# Editing a minibinder against a DUF3301 domain-containing protein

The target is a DUF3301 domain-containing protein from Thiotrichales, possibly just one domain of it.

Target sequence: MGIFIFIAGLLALAWFWQDSLKSRERAIRAAAIACREIGAQLLDQTVALKKIKFARAESGQVNLRRIYEFEFSLAGYERLQGRAYVLGQKLEQVQLDRAEGMVIDLKSHSHS

Starting binder sequence: SFFDYVEELMEKYDPAEILRALSKVNIDFGIKNFGPNSPLVILAKPILSPMIATLEEQKRRAEEARAASAAEAQHN

In silico complex, binder last:
């Protein structure tokens, strides 16, 4: 029966949209924290999805790893790039690039 | 491998474009099987349209913010 296919398709699309919204929120929050740690200012309107990859979550389920690019400023006059890696709803990593070629790698971990 | 191929394709297209294409396929399937006036098709359209619009708006805001940031850098 085609009704099950139609409904399954609709639910899959709704899930993809909902998951994308939550993932972007996670990425923005993580980038802001990483920028605050180095005294930088996140340009949060510049957060944009760069790549989507398939990856396996801790639960064993295949999920989408989303790679976000964003820009931040250390002194309000430069524009530097960073990346946030989100697997499903979990932050994996935040990288902050410096103009000097240095990379500041901050991960979302518990403080234990 | 198949996953590598799909990942490469996903790099070429925005998530909003993918969602739009899949939504069109889903609606076309519903029209073909139930008719354009079916309650299922009529209800699905207003559900899918806001989802697509939201993702496109996020993309547009990010592009506008990057352009604004570039303009500010030129003035500094």
């Amino acid at each position: 029966m085609g009704i099950f296919i139609f409904i399954a398709g609709l639910l899959a699309l709704a899930w993809f949209w909902q998951d994308s919204l939550k993932s972007r929120e996670r990425a923005i929050r993580a980038a802001a924290i990483a920028c605050r740690e180095i005294g930088a200012q996140l340009l949060d309107q510049t957060v944009a999805l760069k790549k989507i990859k398939f990856a396996r979550a801790e639960s064993g389920q295949v999920n989408l790893r989303r790679i976000y690019e964003f820009e931040f400023s250390l002194a309000g006059y430069e524009r530097l790039q960073g990346r946030a890696y989100v697997l499903g709803q979990k932050l994996e990593q935040v990288q902050l690039d410096r103009a000097e070629g240095m990379v500041i790698d901050l991960k979302s971990h518990s403080h234990s | 491998s198949f996953f590598d191929y799909v990942e490469e394709l996903m790099e070429k297209y925005d998530p909003a474009e993918i969602l739009r294409a899949l939504s069109k396929v889903n609606i076309d399937f519903g029209i073909k099987n139930f008719g354009p006036n079916s309650p299922l098709v009529i209800l699905a359209k207003p559900i899918l349209s806001p989802m697509i619009a939201t993702l496109e708006e996020q993309k547009r805001r990010a592009e506008e913010a990057r352009a604004a940031s570039a303009a500010e850098a030129q003035h500094n």

All structures and changes in binding described here are computed predictions rather than measurements.

## Contacts along the binder's helices

Trial 1 makes the binder edits V6M, S23W and R61H, and ranks worse than the starting design, which remains the running best. Originally, binder V6 in helix 1 rests against target F54, while binder S23 and R61 only graze target L13 and Q45. The variant cannot be placed reliably on the target. Crowding by the larger methionine or tryptophan is plausible, but no single edit can be blamed.

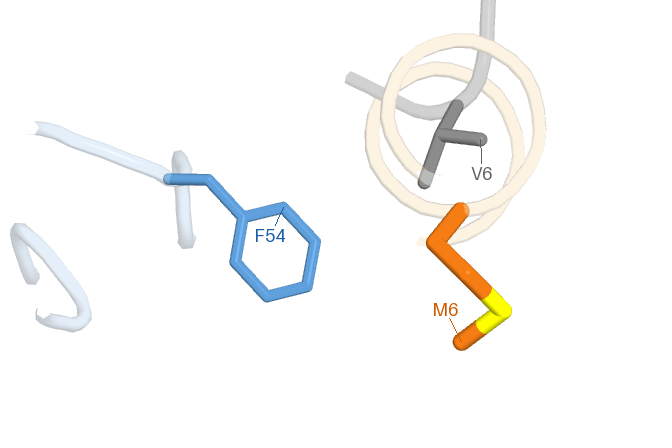
V6M beside target F54, with the old side chain gray, the new one orange and the target blue. These views use one predicted model apiece and draw its polar contacts as dashes; the discussion ignores those that don't recur across predictions.

With E7K and T54P in trial 2, the modelled interface deteriorates. Binder E7 lies against target K53 and F54 and hydrogen-bonds to the latter's backbone, while binder T54 in helix 3 meets target W17. The edited binder has no dependable pose. Lysine may be repelled by target K53, and proline, lacking a backbone amide hydrogen, may disrupt helix 3.

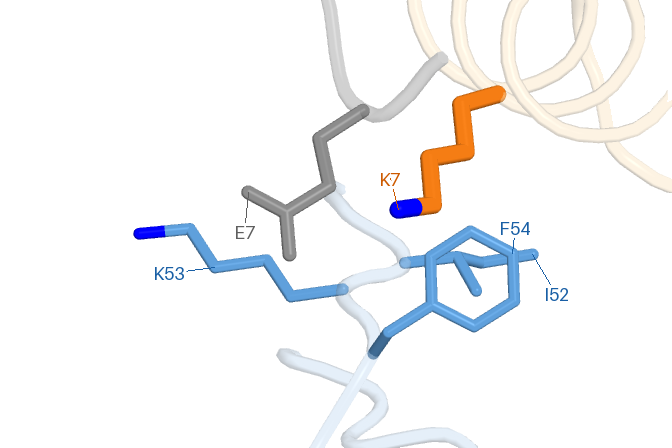
E7K, overlaid on the earlier design's pose, with target I52, K53 and F54.

Trial 3 combines M10Y, L22S and F29N, and ranks worse. All three edits replace hydrophobic contacts: binder M10 with target I52 and F54, binder L22 with target L13, and binder F29 with target G2, I5 and F6. Where the variant sits is uncertain, but small, polar serine and asparagine are probably poor covers for the greasy target helix.

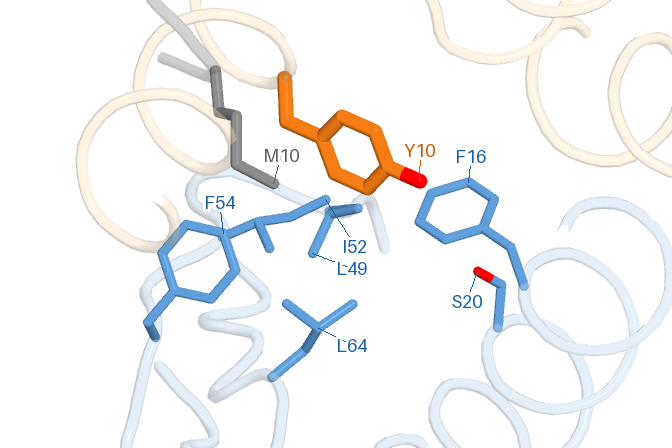
M10Y, superimposed on the earlier design's pose, among target residues including F16, I52, F54 and L64.

## Around target F16 and the neighbouring strands

Trial 4 introduces P15E and L19M in helix 2, and the modelled interface improves. Binder E15 keeps proline's contacts with target F16, L49 and I52, and adds a hydrogen bond to target S20 and a salt bridge to target R66. Binder M19 covers target L13 and F16 as leucine does, although binder M51 loses touch with target L13. Glutamate's new polar bonds are the likeliest explanation, but the edits are not tested separately. Both are carried forward in the new running best.

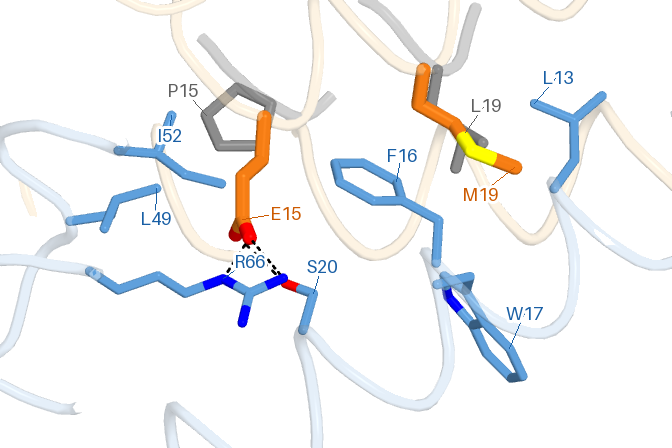
P15E and L19M with target L13, F16, W17, S20, L49, I52 and R66.

M10F and N26Q, in trial 5, leave the ranking essentially unchanged and are not kept. In the running best, binder M10 reaches target I52, K53, F54 and L64; phenylalanine retains I52 but exchanges the others for F16. Binder Q26 preserves asparagine's hydrogen bond to the target F6 backbone and extends to target L10 and L13. Gains and losses may roughly cancel.

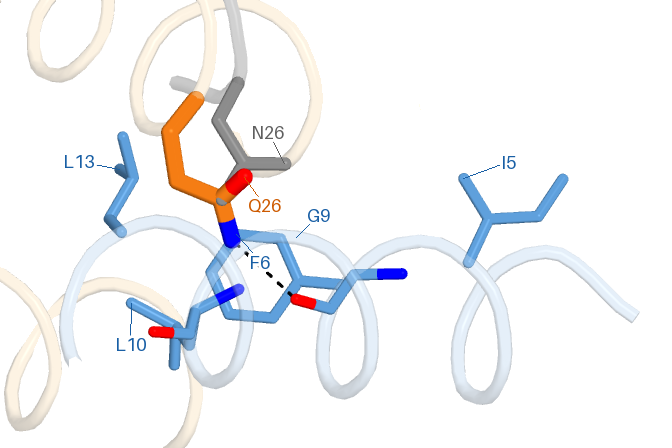
N26Q alongside target I5, F6, G9, L10 and L13.

Trial 6 pairs M10F with A62H and ranks worse. Binder F10 makes the same exchange as before. In helix 3, binder H62 keeps alanine's contact with target A48 and adds a hydrogen bond to the target T46 backbone. Despite some gains in helix 1, binder R66 stops packing against target T46, binder E15 leaves target I52, and binder N26 loses its hydrogen bond. The bulkier histidine may gain its bond at the expense of the wider fit.

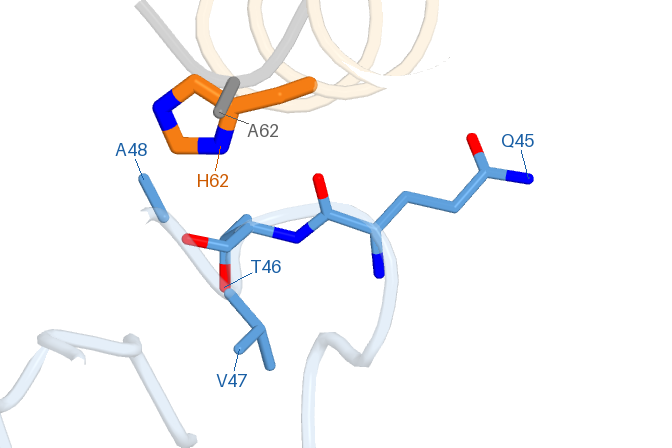
A62H next to target Q45, T46, V47 and A48.

## Target W17 and the binder's third helix

In trial 7, L55S and S69V make the modelled interface deteriorate sharply. Binder L55 leans on target W17, and binder S69 hydrogen-bonds to target E71 while touching target R79. No reliable pose emerges for the variant. Serine offers the tryptophan ring little nonpolar surface, and valine has no hydroxyl for the glutamate, so either edit could contribute.

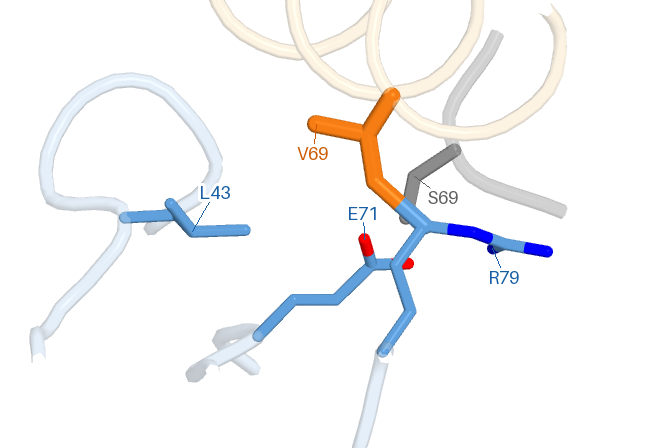
S69V near target L43, E71 and R79.

Trial 8 tries M10F, S23A and T54D, and ranks about level with the running best, which stays in place. Binder F10 again meets target F16 and I52, and binder A23, like serine, only brushes target L13. Binder D54 turns a marginal contact into a hydrogen bond with target W17, while the binder M51 backbone loses its bond to that residue. Tryptophan's ring has only one donor, so this looks like a change of partner with little net gain.

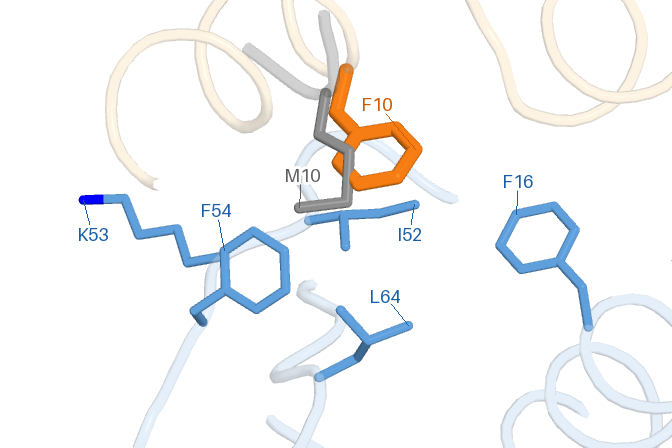
M10F among target F16, I52, K53, F54 and L64.

## Along the target's hydrophobic helix

The design with E15L, I18T and L40I, trial 9, ranks worse. Binder L15 still touches target F16, L49 and I52, but cannot form glutamate's bonds to target S20 and R66. Binder T18 gives up isoleucine's contact with target F16, whereas binder I40 holds target I3 and F6 and adds I7. The lost polar bonds and thinner cover of target F16 plausibly outweigh that addition.

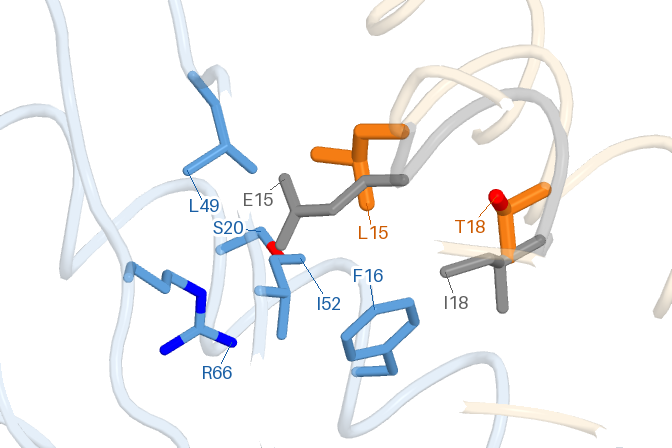
E15L and I18T with target F16, S20, L49, I52 and R66.

Trial 10 places S23E and F29H in helix 2 and ranks far worse. Binder S23 hardly engages target L13, but binder F29 lies across target G2, I5 and F6. The variant's placement is unreliable, so any explanation is tentative. Histidine is smaller and more polar than phenylalanine, and glutamate brings a charge close to a nonpolar stretch of the target.

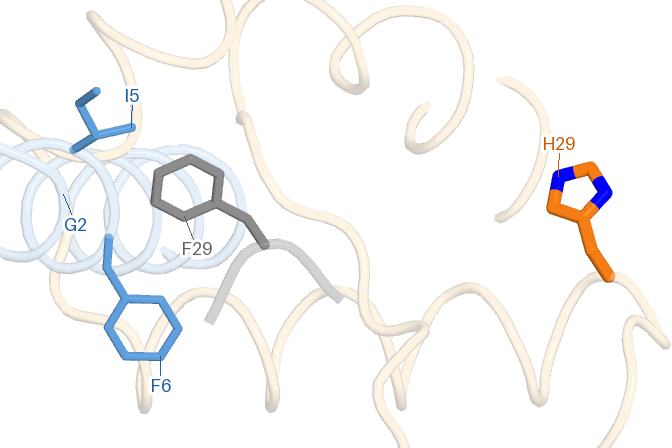
F29H, laid onto the earlier design's pose, with target G2, I5 and F6.

## The edges of the interface

F34M, R61M and S69T make little difference to the ranking in trial 11, and none is retained. Binder M34 keeps target I3 and F6 but loses G2, while binder I27 gains contact with target F6. Binder position 61 stays at the fringe of target Q45. Binder T69 touches target R79 without serine's hydrogen bond to target E71, suggesting that this bond is dispensable here.

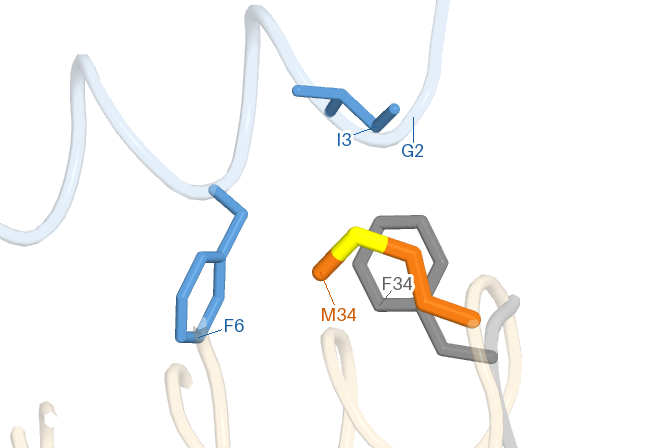
F34M beside target G2, I3 and F6.

Trial 12, with M19L, K32E and R66K, ranks about the same, leaving the running best unchanged. Binder L19 touches target L13, F16 and W17, and binder position 32 has no stable contact with either charge. Binder K66 stays against target T46 but loses arginine's contact with target E71 and its salt bridge to target E69. That bridge may matter little, or extra hydrophobic packing may offset its loss.

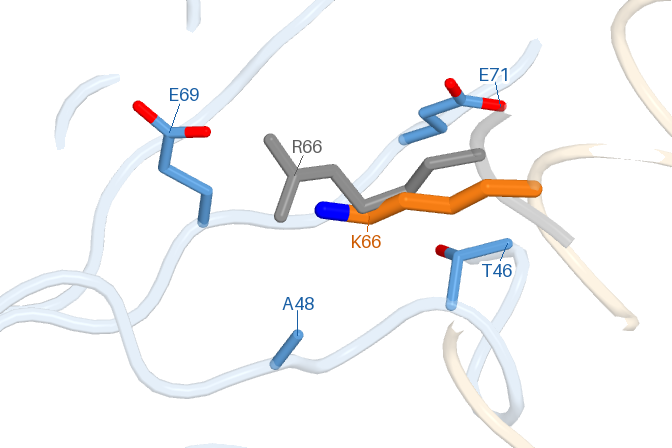
Binder R66K with target T46, A48, E69 and E71.

In trial 13, M10Y and A65S cause the modelled interface to deteriorate. Of methionine's target partners I52, K53, F54 and L64, binder Y10 keeps only I52. Binder S65 holds target T46 but loses alanine's contact with target Q45. Both edits add a hydroxyl and reduce packing, and tyrosine's may be hard to accommodate among nonpolar side chains.

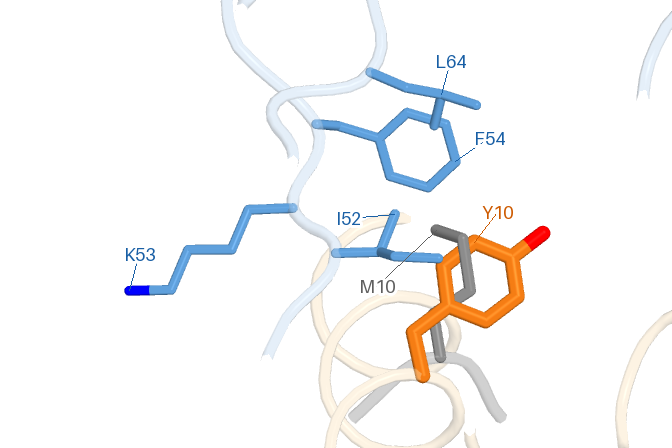
M10Y near target I52, K53, F54 and L64.

## Packing around target F16, W17 and I52

Trial 14 brings together M19L, M51V and R61D, and ranks much worse, with no trustworthy pose. In the running best, binder M19 covers target L13 and F16, binder M51 sits against target A14 and W17, and binder R61 skims target Q45. Since M19L is tolerated in trial 12, suspicion falls on the other edits. Valine lacks methionine's reach, and both valine and aspartate tend to be less favorable in a helix.

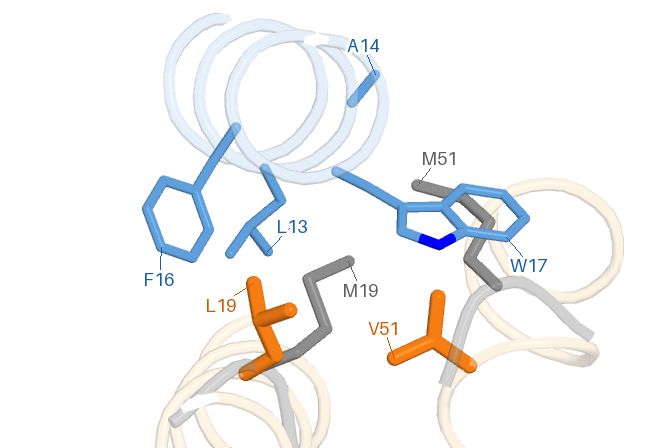
M19L and M51V with target L13, A14, F16 and W17.

With M10F, Y13G and T54D in trial 15, the modelled interface improves greatly. Binder F10 now reaches target F16, I52, F54 and L64 together, spanning helix and strands. In the binder's loop, Y13 has no stable target contact, whereas G13 lightly touches target L49, K50 and I52. Binder D54 again takes over the hydrogen bond to target W17.

Trial 8 has the same F10 and D54, with S23A instead of Y13G, and brings no gain. This points to the glycine, whose small size and flexible backbone may let the phenylalanine settle more fully, although Y13G is not tested alone. All three edits join the running best.

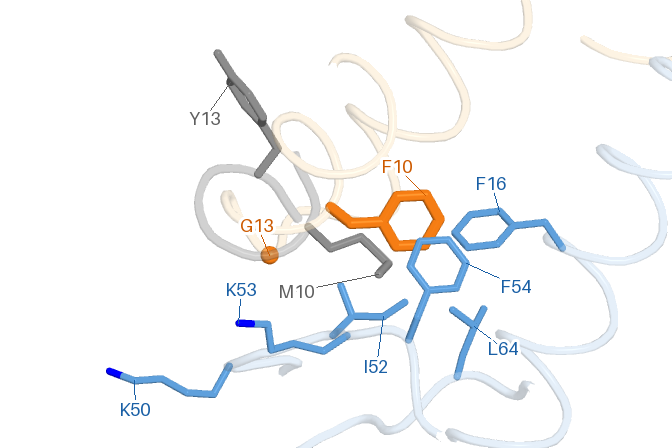
M10F and Y13G with target F16, K50, I52, K53, F54 and L64.

Trial 16 applies F10N and A62Y and ranks far worse than this new running best. Binder N10 touches target I52 and forms a backbone-to-backbone hydrogen bond with it, but abandons target F16, F54 and L64. Binder Y62 spreads from target A48 onto T46, while binder R66 loses its packing and hydrogen bond there. A vacated hydrophobic site and crowding by tyrosine may both contribute.

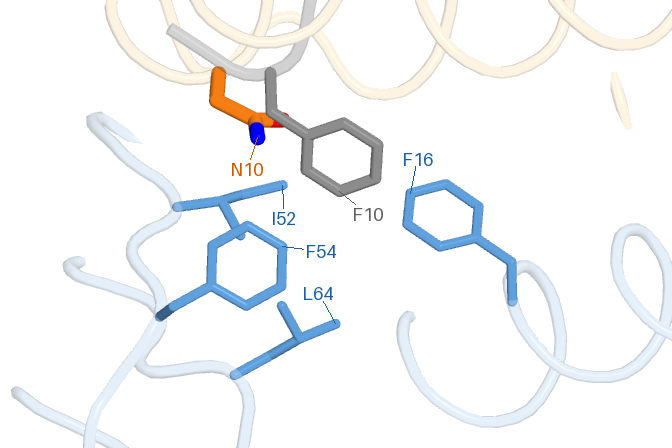
F10N among target F16, I52, F54 and L64.

## Polar contacts and their hydrophobic neighbours

E15V, N26H and S69K follow in trial 17, and the modelled interface deteriorates markedly. Binder V15 retains only target F16, losing target L49 and the bonds to target S20 and R66. Binder H26 keeps the hydrogen bond to the target F6 backbone and adds target L10. Binder K69 trades the bond to target E71 for contacts with target L43 and R79. As in trial 9, removing the glutamate is a likely cost, though it is not isolated.

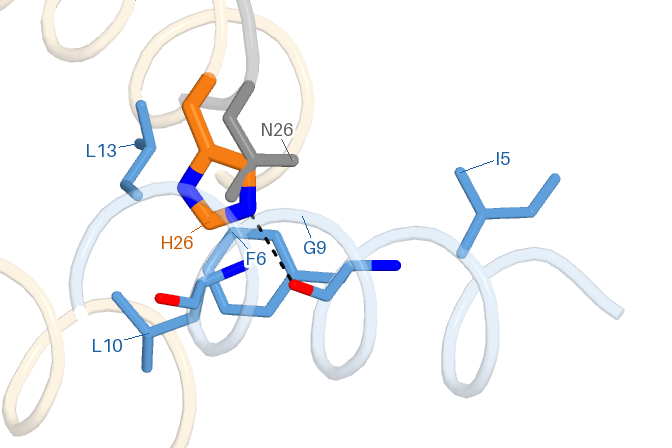
N26H alongside target I5, F6, G9, L10 and L13.

Trial 18 makes N26Q and R61K, and the ranking hardly moves, so neither is adopted. Binder Q26 preserves the hydrogen bond to the target F6 backbone and gains target L10, while binder K61, like arginine, scarcely reaches target Q45. Together with trial 5, this suggests that either amide suits binder position 26 and that the extra contact adds little.

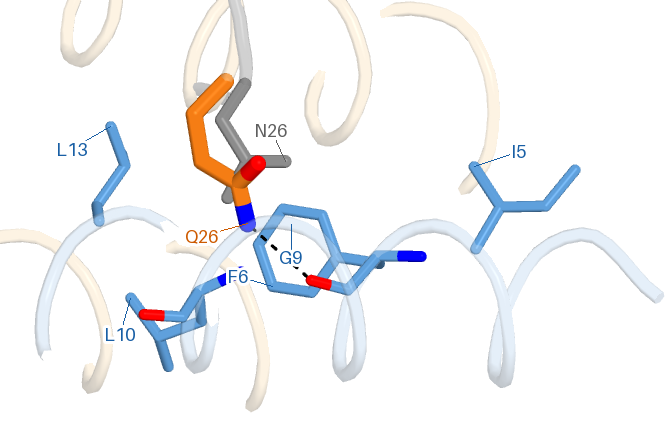
N26Q with target I5, F6, G9, L10 and L13.

Trial 19 carries F10L, M51S and R66E, and ranks far worse. Binder L10 keeps target I52 and F54 and adds a backbone hydrogen bond to I52, but falls short of target F16 and L64. Binder S51 holds target W17 but loses A14. Binder E66 leaves target T46 for a salt bridge with target K50, and binder E11 forms another with target K51. These new polar bonds apparently cannot make up for the lost packing.

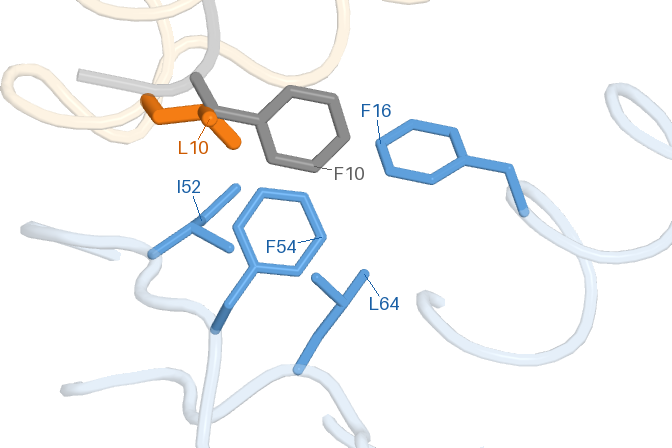
F10L among target F16, I52, F54 and L64.

## The interface as a whole

The best design overall comes from trial 15. It carries M10F, Y13G, P15E, L19M and T54D, ranks far better than the start, and has a confidently predicted interface.

Final binder sequence: SFFDYVEELFEKGDEAEIMRALSKVNIDFGIKNFGPNSPLVILAKPILSPMIADLEEQKRRAEEARAASAAEAQHN

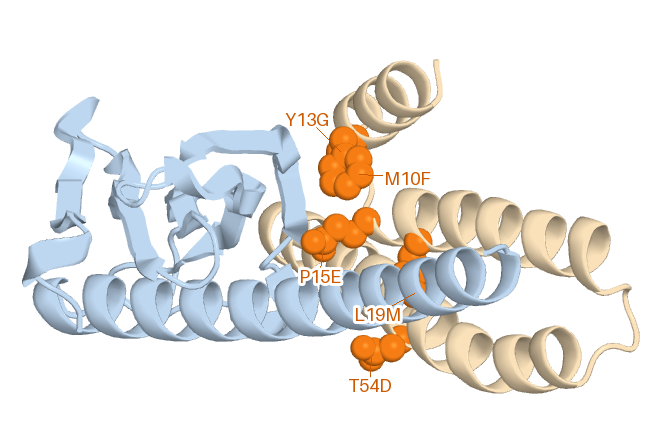
The whole final complex, with the target pale blue, the binder pale orange and the side chains that differ from the start as orange spheres.

The predictions favor a binder that fills the space between the target's helix and strands. Phenylalanine at binder position 10, accompanied by glycine at 13, joins target F16, I52, F54 and L64. Nearby, glutamate at binder position 15 packs against target F16 and L49 while bonding to target S20 and R66.

Along the target helix, they favor broad nonpolar cover. Binder F29, F34, L40 and A44 surround target F6, and binder M19, L48, M51 and L55 cover the stretch from target L10 to W17. Polar side chains fit where they have a partner: an amide at binder position 26 for the target F6 backbone, and aspartate at binder position 54 for target W17. Small residues at binder positions 62 and 65, with arginine or lysine at 66, suit the surface around target T46.

Most of the cautions rest on combined edits. The predictions disfavor designs with tyrosine, asparagine or leucine at binder position 10, leucine or valine at 15, polar replacements at 29, shorter side chains at 51 or 55, bulky rings at 62, or proline within helix 3. They also disfavor giving up hydrophobic packing in return for an extra hydrogen bond or salt bridge.